User: The target is ABC-three component system middle component 1, from Chryseobacterium: MITIINNLLLQLELLSTPLEFGLLYSFKNSTKKSYWLVTEEENLTTVIDKQSDYFEQCRGILNNEWFDKNANLLILHKVDEINEKIHQQVLKVEEDPYLLKKQVLLYKDTEVEKLNEILNTENITLKEFLDQNLLIDKVYEIHKNQINNNNWESLIYRIAQKIPIIRLNISRSNGLSVLIEENKQKVDVGNYKEINSLLENIFFQKSSEEILEIDNDLIFNLLNGKENEN

The starting binder is a nanobody: QVKLQQSGGGLVQPGGSLRLSCAASESVSDLSYMGWYRQAPGNQRELVATISYEGEARYADSVKGRFTISRDNAKNTVYLQMNNLEPGDTAVYYCNLFDLSGPNSYVQYWGQGTQVTVSS

In silico complex, binder last:
């Protein structure tokens, strides 16, 4: 898992610094004040006890006034199954208000294997794969309804949700155009009409053959609005 | 397994210089970082410097401007040039190889340690 995340973050133009317990990332562009420590943790219950040492070691490398308020910890945690018990452990960690802002990325080895397999078969990067697939309705429905399957669909949504610095480049002719066309054909109440209006506004803000740079939060809000009325 | 063989170190006066070397027994991946840690008695081991395969270097704040890390990929060797040494630099220095080429996670390799003593 960590190799996939490293490749993604390097493609987003972050600099990587290895530490004994993981990798510390900062943007090449010094005006971006977001700092990311990525660790692999076998036991979520010990993370809160470790974070003080993690924080101090990261400060020793970065030495800037912005780190203290902009430090993020991405915790990679392998599970056999995503269930309510694991979800409650994740919430306890993510709700801790001290030191680093924590995000837990759950994964299964089988999901990672399938993701690596398709990235290799298609000869594309994870970033390109996210850009192509996150707005595809069929992929979202699999994620929504089959969170415990052994494939890559649910994993890519969790990656995008837990790493908010990802900016998606959506082609007009790919996932975004499909969503716009599907929403136009629905006679709407509530959220579907609003979603269609948002998608049309995004689509029309580009000139002729553009790739849209879209915030992950906007995409997840659009998808959640779609699901609330069904 | 990869083995890291360290050389250099010793006793030096304040303001002096030393150069540490560390050679890997095998070719290192282009998904690897080489670096140096140090540990003084009674302290935790701390990062000193790291360098990517491409030559991008990072330093602990305490050594910036005084220490220089470099690597020779043809020799699978990392170097630490330590200038303007201070008594606070006294520690055992450990070479580290951080390798991301593994299928599921990273692997770390450690050298045997080299004593550096800064004393009048």
């Amino acid at each position: 898992m960590i190799t996939i995340i490293n490749n993604l973050l390097l493609q987003l133009e972050l600099l990587s610094t290895p530490l004994e317990f993981g990798l510390l990332y900062s943007f090449k562009n010094s005006t971006k004040k977001s700092y990311w420590l990525v660790t692999e943790e076998e036991n979520l219950t010990t993370v809160i006890d470790k974070q003080s040492d993690y924080f101090e070691q990261c400060r020793g490398i970065l030495n800037n006034e912005w780190f203290d308020k902009n430090a993020n910890l991405l915790i990679l945690h392998k599970v056999d199954e995503i269930n309510e018990k694991i979800h409650q452990q994740v919430l306890k960690v993510e709700e801790d208000p001290y030191l680093l802002k924590k995000q837990v990325l759950l994964y299964k080895d089988t999901e990672v294997e399938k993701l690596n397999e398709i990235l290799n078969t298609e000869n594309i990067t994870l970033k390109e794969f996210l850009d192509q697939n996150l707005l595809i309705d069929k992929v979202y429905e699999i994620h929504k309804n089959q969170i415990n399957n052994n494939n890559w669909e649910s994993l890519i949504y969790r990656i995008a949700q837990k790493i908010p610095i990802i900016r998606l480049n959506i082609s007009r002719s790919n996932g975004l155009s499909v969503l716009i066309e599907e929403n136009k054909q629905k006679v709407d109440v509530g959220n579907y009409k609003e979603i269609n209006s948002l998608l049309e506004n995004i689509f029309f803000q580009k000139s002729s053959e553009e790739i849209l740079e879209i915030d992950n939060d906007l995409i997840f809000n659009l998808l959640n609005g779609k699901e609330n009325e069904n | 397994q990869v083995k890291l063989q360290q050389s250099g170190g010793g006793l030096v006066q304040p303001g002096g210089s030393l150069r540490l070397s560390c050679a890997a027994s095998e070719s290192v991946s282009d998904l690897s970082y080489m670096g140096w840690y140090r540990q003084a008695p009674g302290n935790q081991r701390e990062l000193v410097a790291t360098i990517s395969y491409e030559g991008e270097a990072r330093y602990a704040d305490s050594v910036k401007g005084r220490f220089t890390i470099s690597r020779d990929n043809a020799k699978n060797t990392v170097y630490l040039q330590m200038n303007n040494l201070e008594p606070g630099d006294t520690a055992v220095y450990y070479c580290n190889l951080f390798d991301l080429s593994g299928p599921n996670s990273y692997v770390q390799y450690w050298g045997q340690g080299t004593q550096v003593t800064v004393s009048s």

How does it sit on the target?

Expert: The structures and binding effects here are all computed, not measured. Numbering runs sequentially along each chain and follows no antibody scheme.

The nanobody gathers around the target's S16 to L23, two strand segments joined by a short loop. Binder Y33 in CDR1, T50 in CDR2 and F98 in CDR3 surround target P18, while binder Y37, R45, Q108 and W110 meet target E20. CDR3 also reaches the target's N-terminal helix, and framework residues L47 and D61 touch the region from target G60 to N63.

User: True or false: the swap Y106R strengthens binding to the target.

Expert: False; predicted binding gets far weaker. Y106, in CDR3, rests against target I2 and G22. With arginine there, the nanobody has no reliable placement, so its new contacts are unknown. Glycine leaves backbone exposed for a flat ring to cover, and a flexible, charged side chain probably does that poorly. The starting design stays.

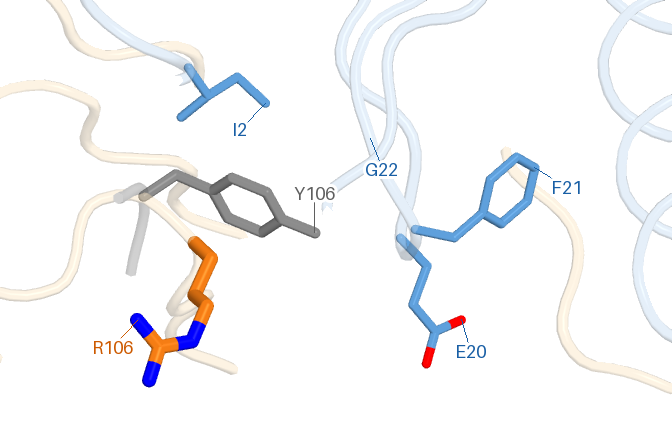
Y106R laid onto the earlier pose, with the old side chain in gray, the new one in orange, and target I2, E20, F21 and G22 in blue. The close-ups each come from a single predicted structure, whose polar contacts are dashed; the text goes by what most predictions agree on, which may be fewer bonds.

User: Does the Y33R variant enhance binding?

Expert: No, it is predicted to reduce binding sharply. In CDR1, Y33 hydrogen-bonds to target S16 and lies against both that serine and P18. The arginine variant cannot be positioned with confidence. Arginine can donate hydrogen bonds too, so the likelier loss is the aromatic face, a good partner for a proline ring. Tyrosine is kept.

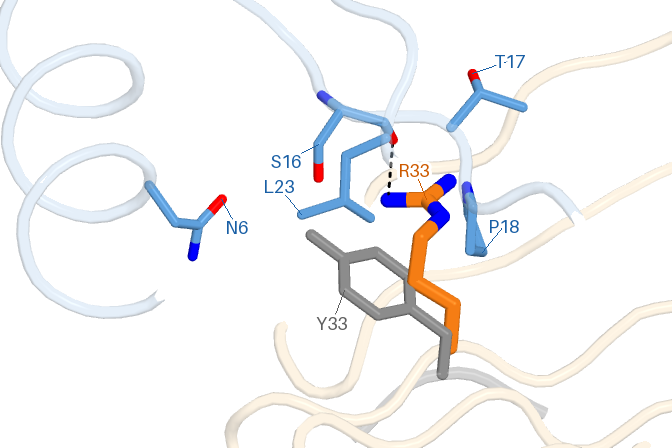
Y33R beside target N6, S16, T17, P18 and L23.

User: Is binding lost with Y106L?

Expert: Yes, computed binding declines steeply, and the swap is dropped. Where tyrosine covered target I2 and G22, leucine yields no trustworthy arrangement to inspect. Since a hydrophobic replacement fails as well as a charged one, the site seems to need something particular to tyrosine, perhaps its breadth and flatness.

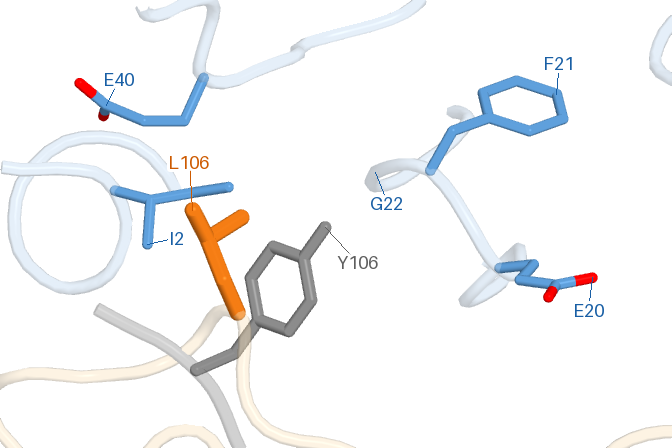
Y106L laid onto the earlier pose, near target I2, E20, F21, G22 and E40.

User: True or false: P103S strengthens binding.

Expert: True, predicted binding improves. Neither proline nor serine at this CDR3 position keeps a steady hold on the target, so contacts don't explain the gain. Proline restricts the backbone, and serine may let the loop settle more comfortably. The P103S variant becomes the best design so far, and the next step builds on it.

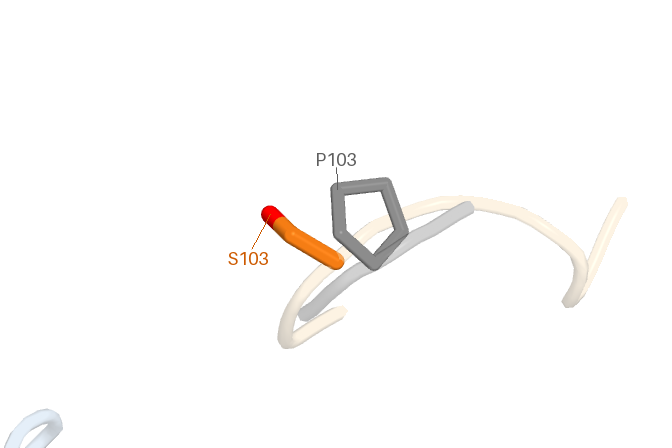
P103S, with no target residue close enough to be drawn.

User: Does adding G102T enhance binding?

Expert: No, modelled binding is about the same. G102 in CDR3 only grazes target T3, and threonine makes no lasting contact. Elsewhere, binder L47 loses touch with target L19, at no evident cost. A small side chain appears tolerable here but brings no benefit, so glycine stays.

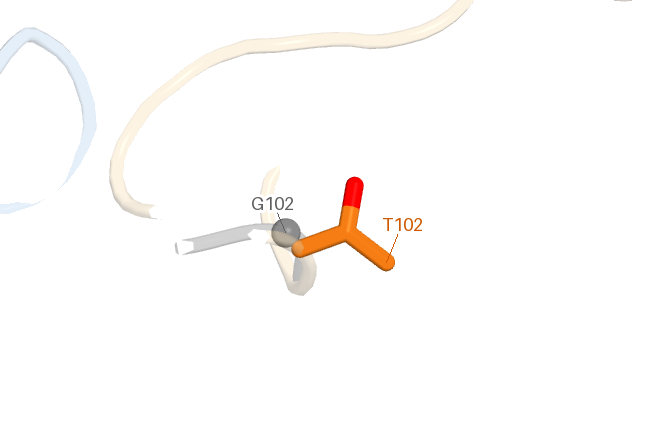
G102T, with no target residue near enough to appear.

User: Is binding lost with N104D?

Expert: No, it's predicted to be preserved. This CDR3 residue forms a backbone-to-backbone hydrogen bond with target M1 both before and after. That bond uses no side-chain atoms, which may be why trading an amide for a similarly sized carboxylate matters little. The swap is not carried forward.

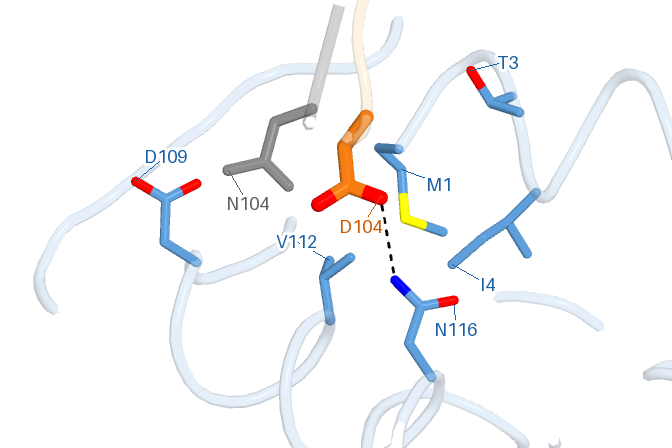
N104D with target M1, T3, I4, D109, V112 and N116.

User: True or false: Q108K strengthens binding.

Expert: False; computed binding gets weaker. Q108 in CDR3 hydrogen-bonds to the backbone of target E20 and also nestles against that residue. Lysine keeps the bond but loses the snug fit, and the salt bridge from binder R45 to target E20 disappears.

Other contacts shift too. Binder L47 leaves target L19, binder F98 trades target L23 for L19, and binder Y106 gains contact with target L23 and a hydrogen bond to the L19 backbone. A positive charge near a glutamate looks attractive, but here it may disturb a site that already has a charged partner. Glutamine stays.

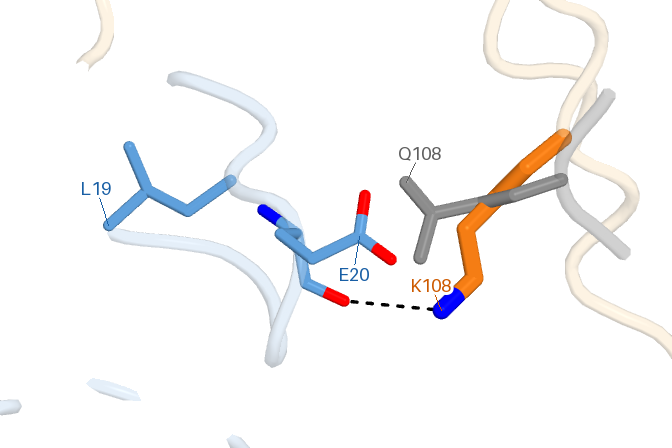
Q108K beside target L19 and E20.

User: Does the F98D variant enhance binding?

Expert: No, it is expected to reduce binding greatly. F98 in CDR3 presses against target P18 and L23, and with aspartate no dependable bound structure emerges. Both partners are nonpolar, so the swap probably removes hydrophobic contact while placing a charge where little can compensate for burying it. Phenylalanine is retained.

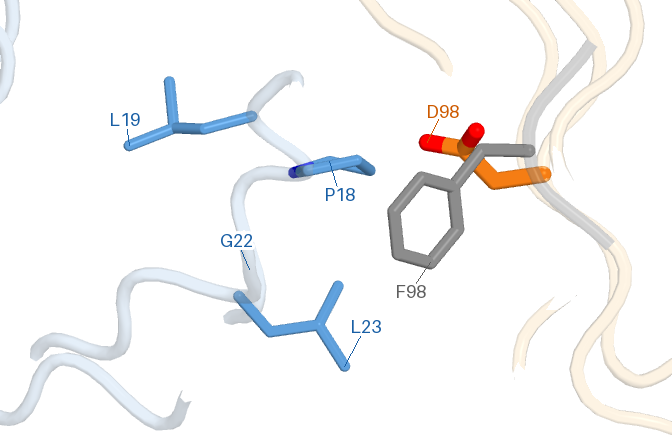
F98D among target P18, L19, G22 and L23.

User: Is binding lost with Y33F?

Expert: No, it's essentially preserved in the prediction. In the best design so far, Y33 hydrogen-bonds to target S16 and leans on target P18. Phenylalanine gives up the bond but lies against both residues. This suggests that the ring matters more than the hydroxyl. With no clear gain, tyrosine remains.

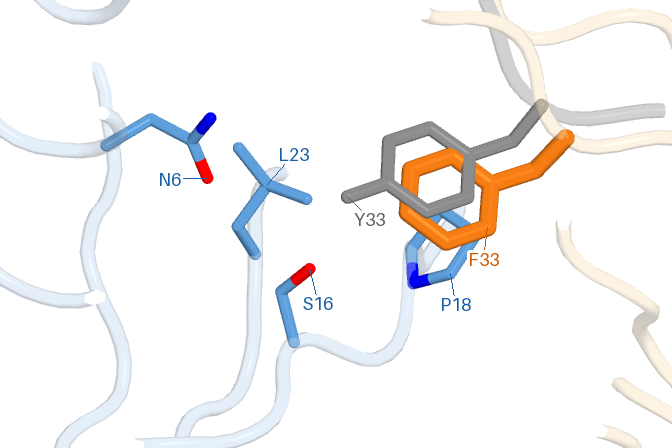
Y33F beside target N6, S16, P18 and L23.

User: True or false: G102L strengthens binding.

Expert: False; modelled binding gets much weaker. Glycine just brushes target T3, and the leucine variant has no convincing placement. So faint a contact hardly explains so large a drop. Given that threonine is tolerated, the larger leucine may crowd the target or alter the shape of CDR3. The swap is discarded.

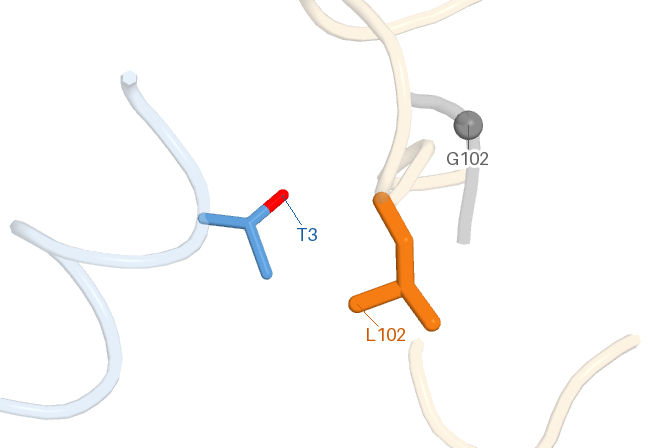
G102L laid onto the earlier pose, next to target T3.

User: Does the Y33L variant enhance binding?

Expert: No, it reduces predicted binding severely. Tyrosine's bond to target S16 and contact with target P18 give way to a complex too uncertain to read. Phenylalanine lacks that bond too and is tolerated, whereas leucine and arginine both fare badly. Together they point to an aromatic ring against the proline as the important feature. Y33 stays.

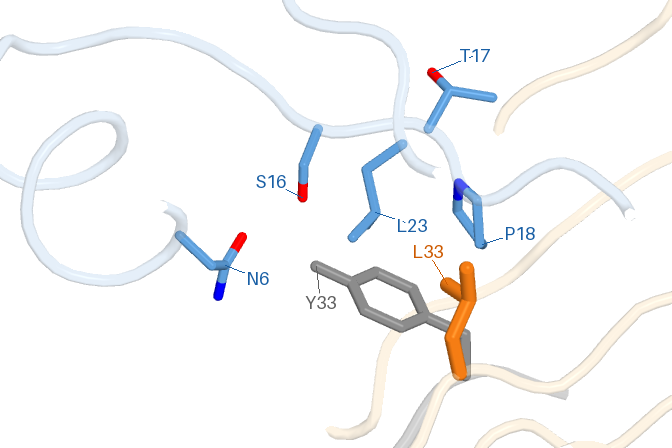
Y33L with target N6, S16, T17, P18 and L23.

User: Is binding lost with L100H?

Expert: Yes, computed binding falls a long way. L100 in CDR3 tucks against target N6 and L23, while its backbone hydrogen-bonds to target T3. The histidine variant cannot be placed reliably. A rigid, more polar ring probably fits poorly in the space that leucine fills between the target's helix and strand. Leucine is kept.

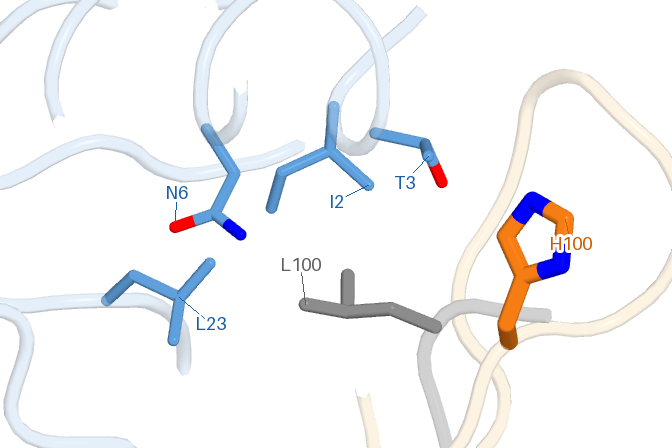
L100H near target I2, T3, N6 and L23.

User: True or false: R58Q strengthens binding.

Expert: True, binding is predicted to improve. R58 in CDR2 touches target L15 and T17 and hydrogen-bonds to the latter. Glutamine simply rests against T17, so the contacts alone don't account for the gain. A shorter, neutral side chain may cost less to hold still and to remove from water. R58Q joins P103S in the best design so far.

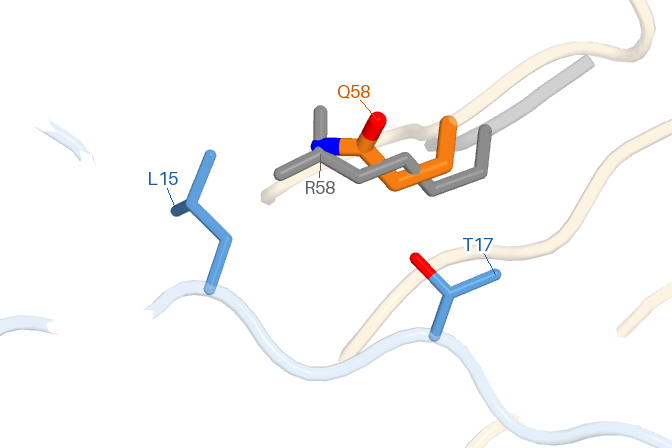
R58Q beside target L15 and T17.

User: Does the F98W variant enhance binding?

Expert: No, it reduces modelled binding. Tryptophan keeps phenylalanine's contacts with target P18 and L23, reaches target G22, and adds a hydrogen bond to the backbone of target L19. However, binder N104 loses its backbone bond to target M1. The larger ring may nudge CDR3 out of position, outweighing the local gains. With aspartate also disfavored, both size and nonpolar character seem to matter, and F98 stays.

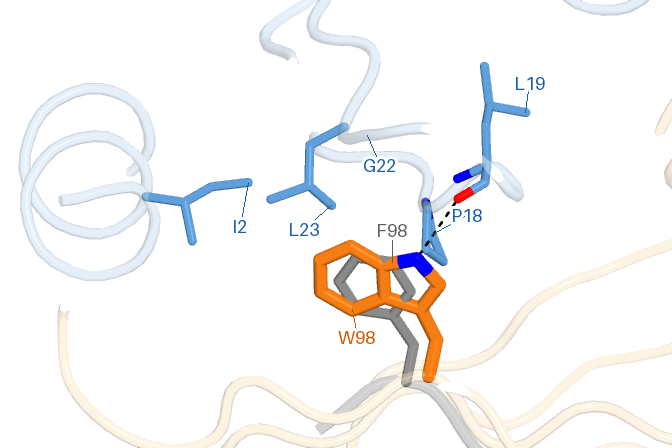
F98W among target I2, P18, L19, G22 and L23.

User: Which design is best overall?

Expert: It is the one carrying P103S and R58Q: QVKLQQSGGGLVQPGGSLRLSCAASESVSDLSYMGWYRQAPGNQRELVATISYEGEAQYADSVKGRFTISRDNAKNTVYLQMNNLEPGDTAVYYCNLFDLSGSNSYVQYWGQGTQVTVSS

Its predicted binding is far better than that of the starting design, though the modelled interface is only moderately confident. Most of the original contacts persist. The backbone hydrogen bond to target T3 now comes from binder G102 instead of L100, and binder S105 hydrogen-bonds to target E40.

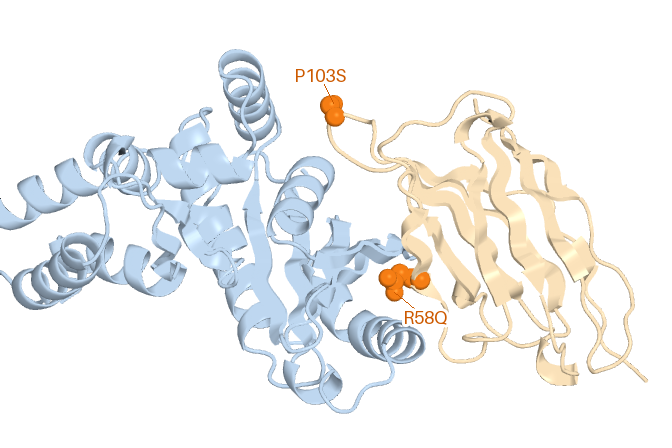
The final complex, with the target in pale blue, the binder in pale orange, and the side chains changed by P103S and R58Q as orange spheres.

User: What does this target want from a binder?

Expert: The predictions favor well-fitted rings and nonpolar side chains over target I2, P18, G22 and L23. On the binder, that means tyrosine or phenylalanine at 33, phenylalanine at 98, leucine at 100 and tyrosine at 106. Around target E20, they favor keeping binder Q108 alongside Y37, R45 and W110, although those framework residues are not themselves varied. They also prefer serine to proline at binder position 103 and glutamine to arginine at 58, even though neither new side chain adds a contact.

The swaps to avoid, by these predictions, put a charge in place of an aromatic ring, leucine at 33 or 106, histidine at 100, lysine at 108, or too much bulk at 98 or 102.